Nanobody design against a Variovorax antibiotic biosynthesis monooxygenase

How can a binder cover a largely helical surface where nonpolar side chains lie beside acidic and basic ones? Burying the former is favorable, but taking water from the latter has a cost. That is the problem at this site on an antibiotic biosynthesis monooxygenase from Variovorax.

Target sequence: MIAVLGHIEVDPRAAERLRQLGMVLECATRAEPGCRHYAIGFDAQVAGRAWLSELWDDDGALQAHFETPHMKEFRACLAALPGLAVDATRYRVEAGEVLVRRGHRT

Starting nanobody (VHH): QVQLQESGGGLVQAGGSLRLSCAASGSSISNKVAGWYRQAPGKQREFVAISLPEIIIYAGSVKGRFTISRDNAKNTVYLQMNSLEPEDTAVYYCNVFEDEKAYWGQGTQVTVSA

Backbone model:
Amino acid sequence: MIAVLGHIEVDPRAAERLRQLGMVLECATRAEPGCRHYAIGFDAQVAGRAWLSELWDDDGALQAHFETPHMKEFRACLAALPGLAVDATRYRVEAGEVLVRRGHRT
Amino acid sequence: QVQLQESGGGLVQAGGSLRLSCAASGSSISNKVAGWYRQAPGKQREFVAISLPEIIIYAGSVKGRFTISRDNAKNTVYLQMNSLEPEDTAVYYCNVFEDEKAYWGQGTQVTVSA
Repeated sequence: MIAVLGHIEVDPRAAERLRQLGMVLECATRAEPGCRHYAIGFDAQVAGRAWLSELWDDDGALQAHFETPHMKEFRACLAALPGLAVDATRYRVEAGEVLVRRGHRT
Repeated sequence: QVQLQESGGGLVQAGGSLRLSCAASGSSISNKVAGWYRQAPGKQREFVAISLPEIIIYAGSVKGRFTISRDNAKNTVYLQMNSLEPEDTAVYYCNVFEDEKAYWGQGTQVTVSA
């Protein structure tokens, strides 16, 4: 399994635009083969800071993700946002175990 | 929960047009992410278009030819497909995200003949 952790920074005035782009990207990416988890979360205190949380079946699935049309379009839209900085790191992981699962939504 | 039914597929000659419809029931789609995907024989399902009310993203291969739109009064998402090419032949699926889960229709076949 491949985990990806990282963040995206934009000028705080572009934070809402980043949020909208992130929602669309999440939905498109979660439909990809080999995507186990994909989320873009927003920092509670720093406007314009978003956190990346991803889990993929393998390196092949992650590589295919980078080549998708929606990632190509997302990168183009992102590059137009003021103050853009992106950092993301891939981690090779063997397995995951549930530590806590409480409550449910219906 | 949202339930989806696509319609409007069929056989069309290259250069022609089709309009696909995705009728939603069980929930309103007015503030939800909705999209169109397609799957050609022997290929994985691929992204075509996806929208939130004020944001639309298209796959590069359909940009300028396809238009996603909504009619909130009819709770329906559309895909207008113009200048169709044989490479557009596929089963087209719509989806809607509700409660962080994607809901899919059953698909509609589009066949573009040379």

All structures are computed, and every verdict on binding is a prediction from a modelled interface, not a measurement. Numbering is sequential along each chain, not by an antibody scheme. Each step changes the nanobody, starting from the best design so far.

What does P53F, in CDR2, do?

Prediction: The modelled interface improves, and the change is kept. Proline has no stable partner, whereas phenylalanine grazes target Gln20. Binder Phe47, Ile55 and Ala59 lose some packing, so contacts alone hardly explain the gain; removing proline may also relax the loop.

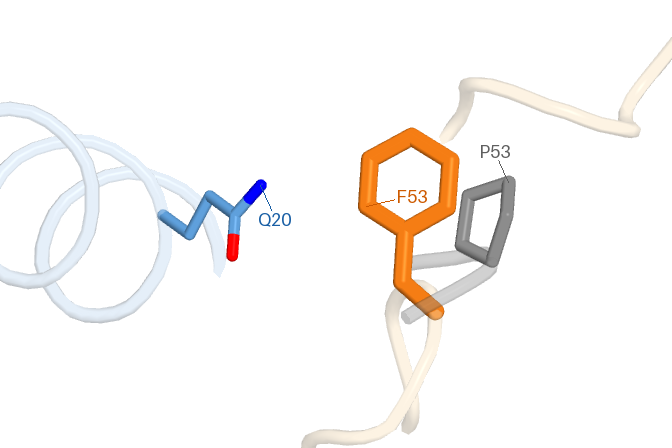
P53F beside target Gln20, with the old side chain gray, the new one orange and target residues blue. Here and below, any dashes link polar atoms that lie close in one sampled model; only those that persist from model to model count as bonds in the text.

How does E100R, in CDR3, fare?

Prediction: It ranks better and is carried forward. Glutamate only brushes target Arg30. Arginine packs against target Glu26 and forms a salt bridge with it, hydrogen-bonds to the backbone of target Ile40, and bonds to Arg30 through its own backbone. A long, positive side chain plausibly suits this acidic neighbor.

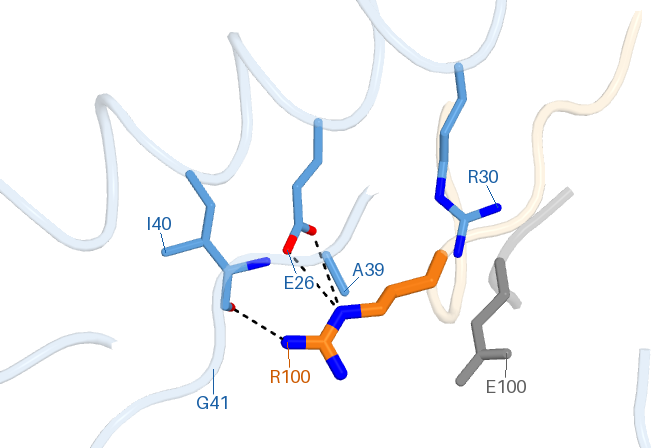
E100R with target Glu26, Arg30 and Ile40.

What follows from A59E, in CDR2?

Prediction: The design comes out behind, so alanine stays. Both residues merely skim target Pro69, while binder Phe97 loses its packing against target Glu26 and Arg30. A charge with no partner may be the cost.

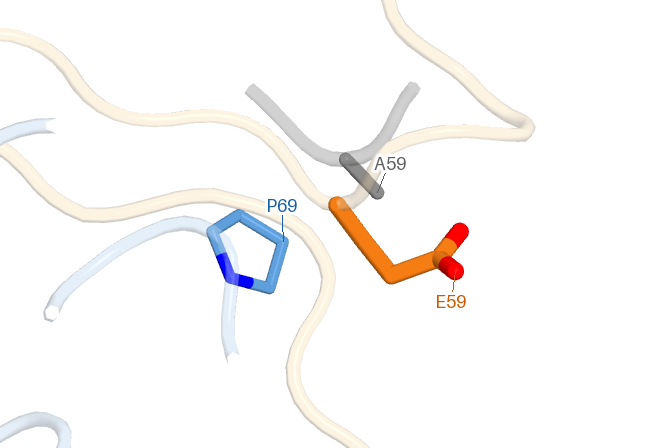
A59E near target Pro69.

Where does N95Q, in CDR3, rank?

Prediction: About level, and it is not adopted. Either amide makes only glancing contact with target Cys27. Binder Arg100 gains packing against target Arg30, but this also brings like charges together.

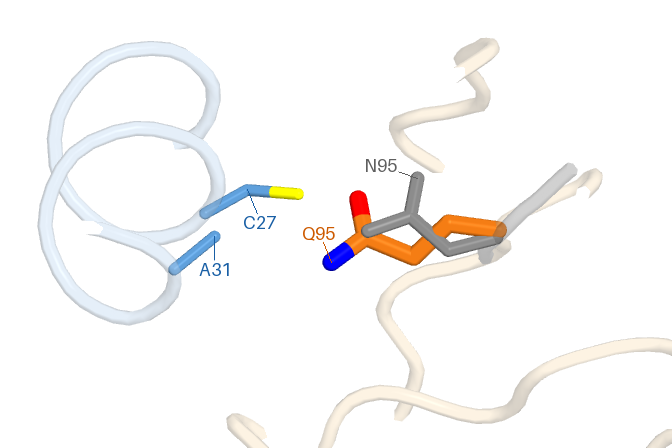
N95Q with target Cys27 and Ala31.

What is the effect of F53Y, in CDR2?

Prediction: The ranking hardly moves, and phenylalanine remains. Both rings rest against target Gln20, so the hydroxyl appears to add little.

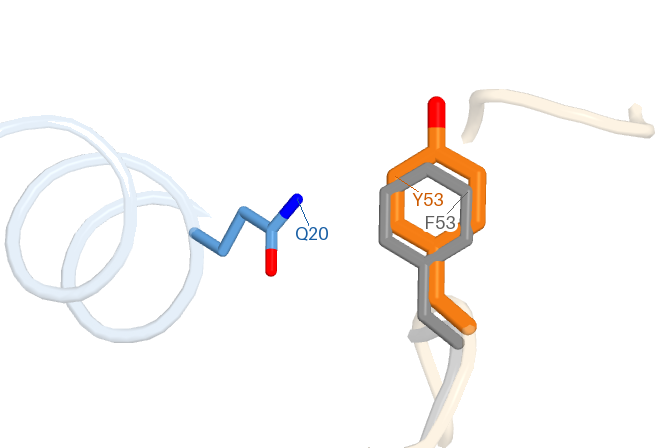
F53Y beside target Gln20.

How does the CDR2 pair E54Q+I55W do?

Prediction: It ranks worse and is dropped. Neutral glutamine gives up the salt bridge to target Arg17. Tryptophan hydrogen-bonds to target Gln20 and reaches target Leu81, but loses isoleucine's contact with target Val24. Binder Arg100 also loses its bond to target Ile40. Either the missing charge or the added bulk could be responsible.

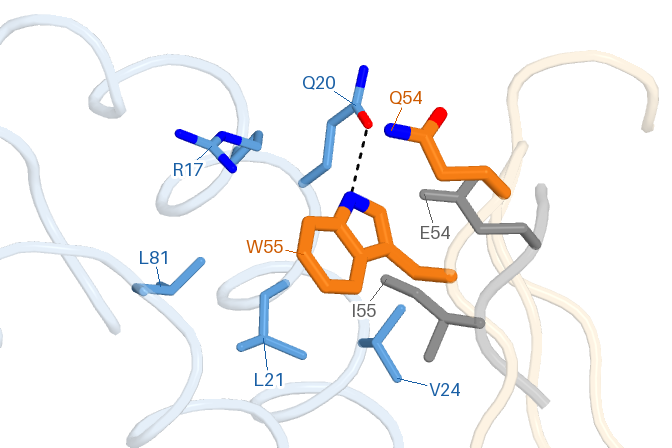
E54Q+I55W with target Arg17, Gln20, Leu21, Val24 and Leu81.

What happens with F97I, in CDR3?

Prediction: The design falls far behind, and phenylalanine stays. Its ring lies across target Glu26, Cys27 and Arg30, a span that isoleucine probably cannot cover. The variant cannot be placed reliably on the target, so its contacts are unknown.

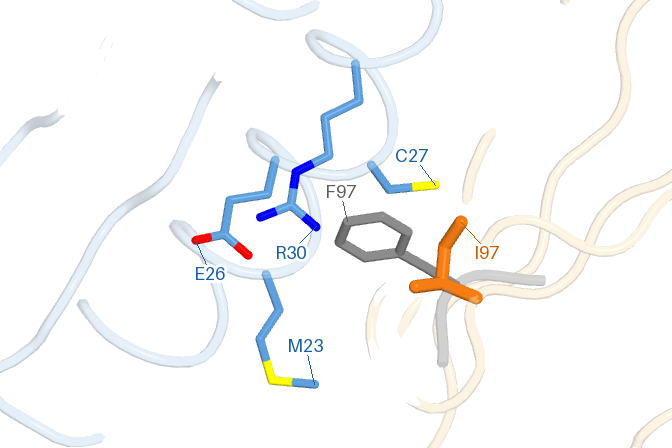
F97I with target Met23, Glu26, Cys27 and Arg30.

What about E54D+A102N, in CDR2 and CDR3?

Prediction: The pair comes out ahead and joins the best design so far. The shorter acid preserves the salt bridge to target Arg17. Asparagine hydrogen-bonds to the backbone of target Cys27, where alanine has no lasting contact. That bond may help, but this step cannot separate the two changes.

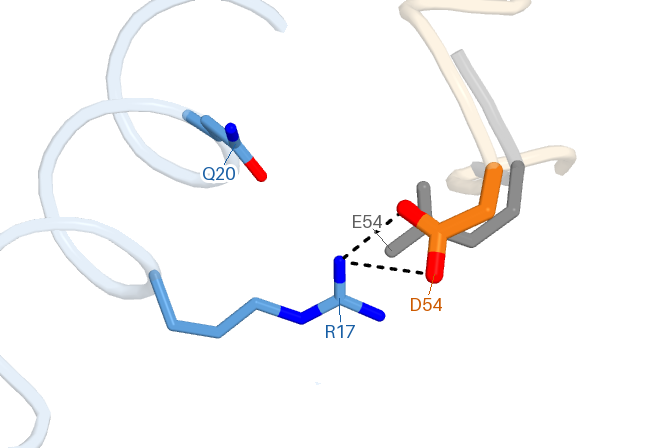
E54D with target Arg17 and Gln20.

How does V33P, in CDR1, compare?

Prediction: It ranks better and is kept. Proline covers target Met23, Val24 and Cys27 just as valine does, while binder Ile50 loses contact with target Ala28. The contacts do not explain the gain, though a stiffer backbone might.

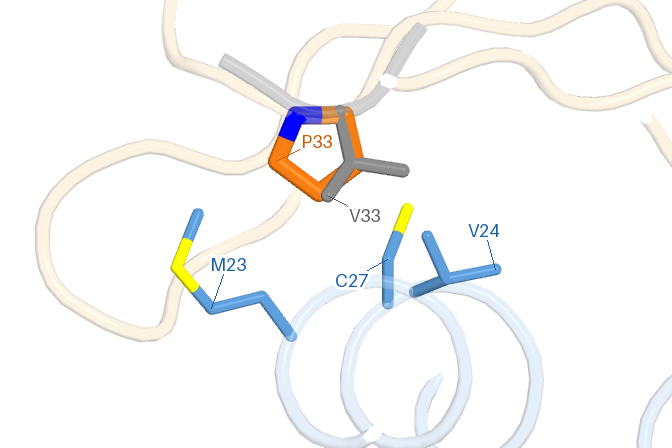
V33P against target Met23, Val24 and Cys27.

What comes of F53S+I55L, in CDR2?

Prediction: The modelled interface deteriorates, and neither change is kept. Serine only grazes target Gln20, where the ring packs. Leucine retains target Gln20, Leu21 and Val24 but loses Arg17, and binder Ile57 parts from target Pro69 and His70. Thinner packing is a likely cause, with each change's share unknown.

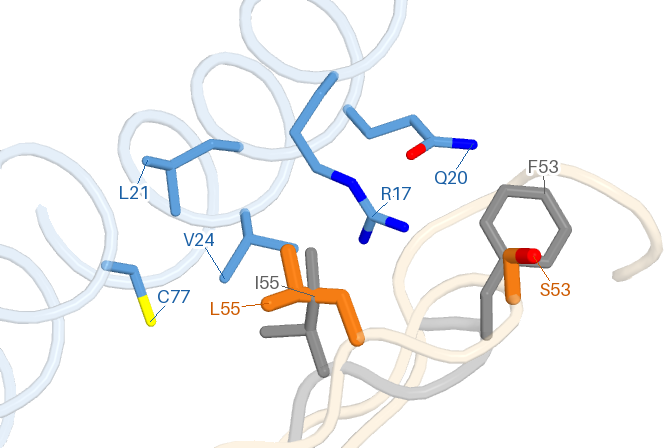
F53S+I55L with target Arg17, Gln20, Leu21 and Val24.

What does N102Y do in CDR3?

Prediction: It ranks far worse, so asparagine stays. Tyrosine keeps the bond to the backbone of target Cys27, adds one to that of Ala31, and packs against both and Arg30. However, binder Pro33, Phe47 and Trp104 lose contact with target Val24, Pro69 and Ala31, respectively. The large ring may gain its place at the expense of the wider fit.

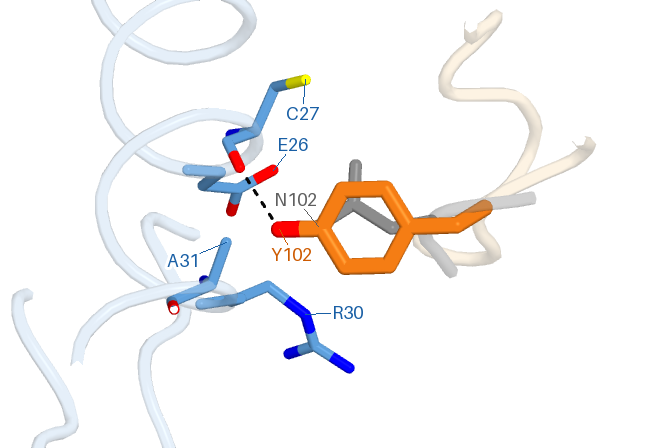
N102Y with target Glu26, Cys27, Arg30 and Ala31.

How does I50F+K101H, in CDR2 and CDR3, turn out?

Prediction: The pair comes out far behind and is discarded. Phenylalanine adds target Ala28 to isoleucine's contacts with Val24 and Cys27, while histidine loses lysine's contact with target Thr106. These modest differences do not explain so large a drop, and neither change can be singled out.

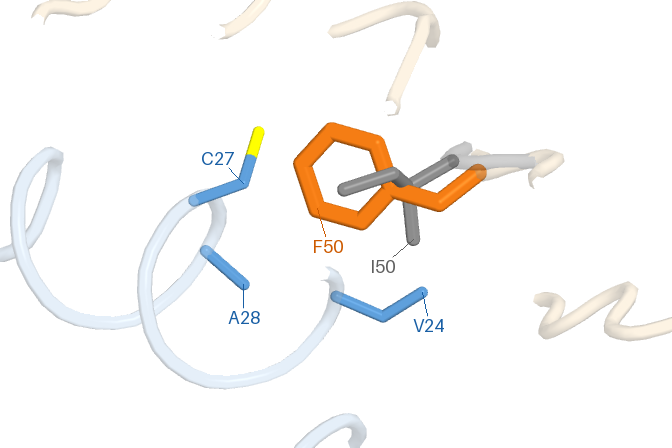
I50F against target Val24, Cys27 and Ala28.

What does F97I do now that the binder carries Pro33, Asp54 and Asn102?

Prediction: Again it ranks far worse and is rejected. Isoleucine touches target Cys27 but misses Glu26 and Arg30. The nanobody shifts, and its Pro33, Tyr37 and Phe47 lose contacts, which suggests that the ring helps seat the whole binder.

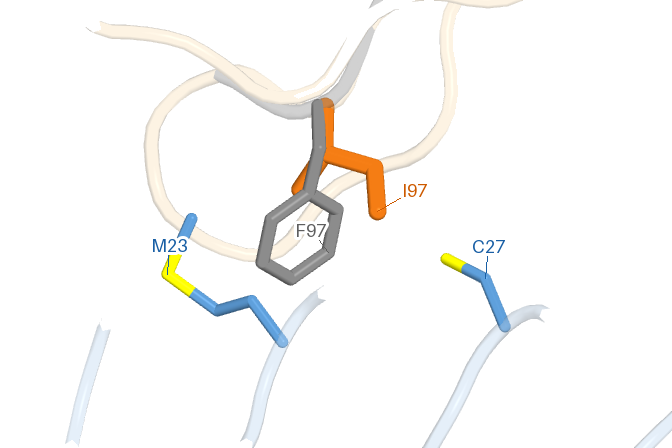
F97I near target Met23 and Cys27, with the old binder laid onto the new pose.

Where does P33G, in CDR1, leave the design?

Prediction: Far behind, so proline is retained. Glycine loses target Met23 and Val24 and scarcely reaches Cys27. Since valine and proline both cover this patch, the missing nonpolar side chain is a likely cause, perhaps along with a looser backbone.

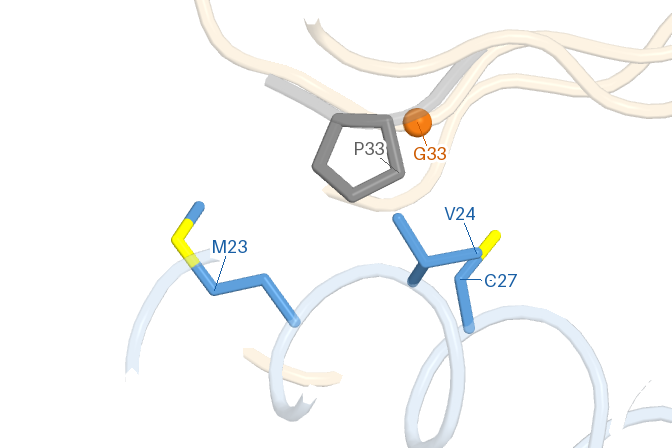
P33G with target Met23, Val24 and Cys27.

How does F97N, in CDR3, fare?

Prediction: The modelled interface deteriorates sharply, and the change is dropped. Of the ring's target partners, asparagine keeps only Cys27. Polar and nonpolar replacements both fall short, pointing to a need for the ring's breadth.

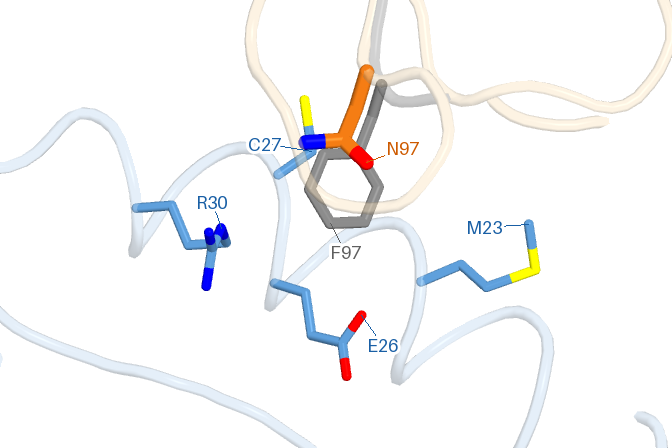
F97N with target Met23, Glu26, Cys27 and Arg30.

What results from L52R, in CDR2?

Prediction: It ranks worse, and leucine stays. Arginine still lies against target Met23 and Val24, but both this position and binder Phe53 lose their packing with target Gln20. A charge probably suits this nonpolar patch poorly.

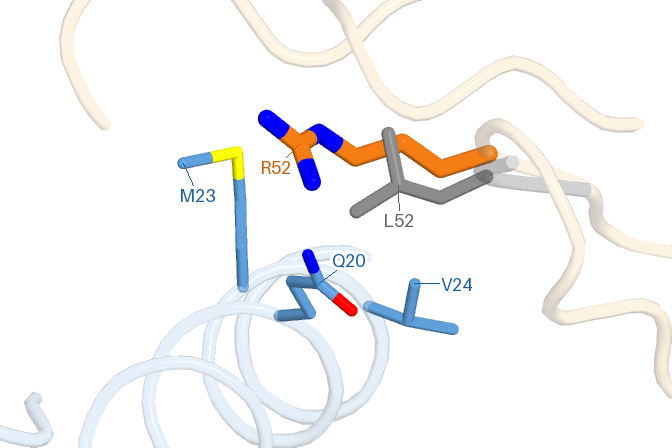
L52R with target Gln20, Met23 and Val24.

What is the effect of K101W, in CDR3?

Prediction: The two designs come out about even, and lysine remains. Packing against target Thr106 gives way to a light touch on target Arg30, suggesting that the Thr106 contact is dispensable.

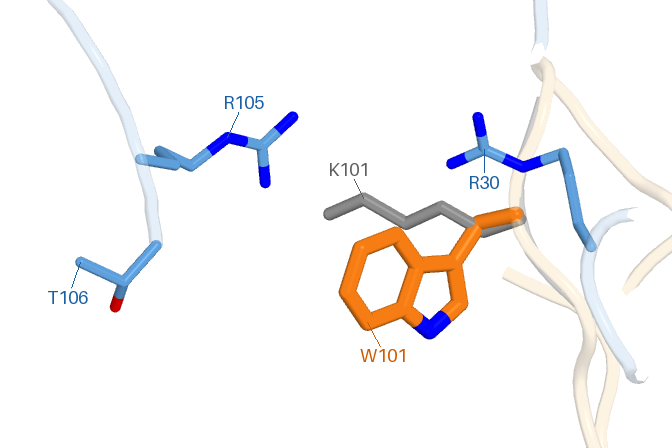
K101W with target Arg30, Arg105 and Thr106.

The best design overall is V33P+P53F+E54D+E100R+A102N. It ranks far better than the start, and its interface is predicted with confidence.

Final sequence: QVQLQESGGGLVQAGGSLRLSCAASGSSISNKPAGWYRQAPGKQREFVAISLFDIIIYAGSVKGRFTISRDNAKNTVYLQMNSLEPEDTAVYYCNVFEDRKNYWGQGTQVTVSA

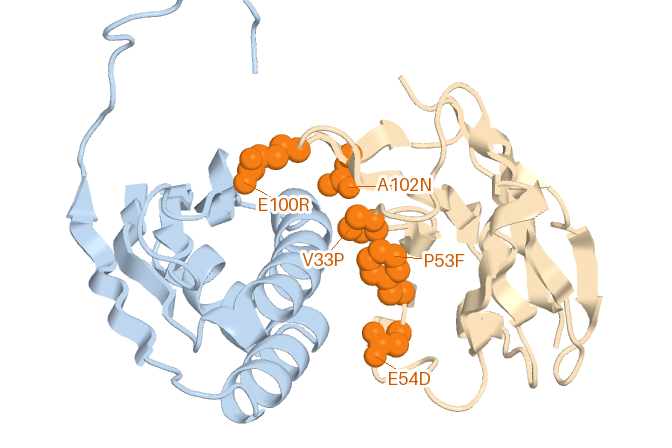
The final complex, with the target pale blue, the binder pale orange and side chains that differ from the start as orange spheres.

The predictions favor nonpolar cover for the target helix around Met23, Val24 and Cys27, supplied by binder Pro33, Ile50, Leu52 and Ile55. They strongly favor the broad ring of binder Phe97 across target Glu26, Cys27 and Arg30, and accept phenylalanine or tyrosine at binder position 53, beside target Gln20. Around this core, they favor binder Arg100 opposite target Glu26. Binder Asp54, facing target Arg17, and Asn102, bonded to the target backbone, are supported as a pair.

In the binder, the predictions disfavor smaller side chains at position 97, glycine at 33, tyrosine at 102, arginine at 52 and glutamate at 59. Large aromatics at 50 and 55 are suspect, though tried only alongside other changes. Extra contacts at one position do not ensure a better modelled interface, because the fit elsewhere can suffer.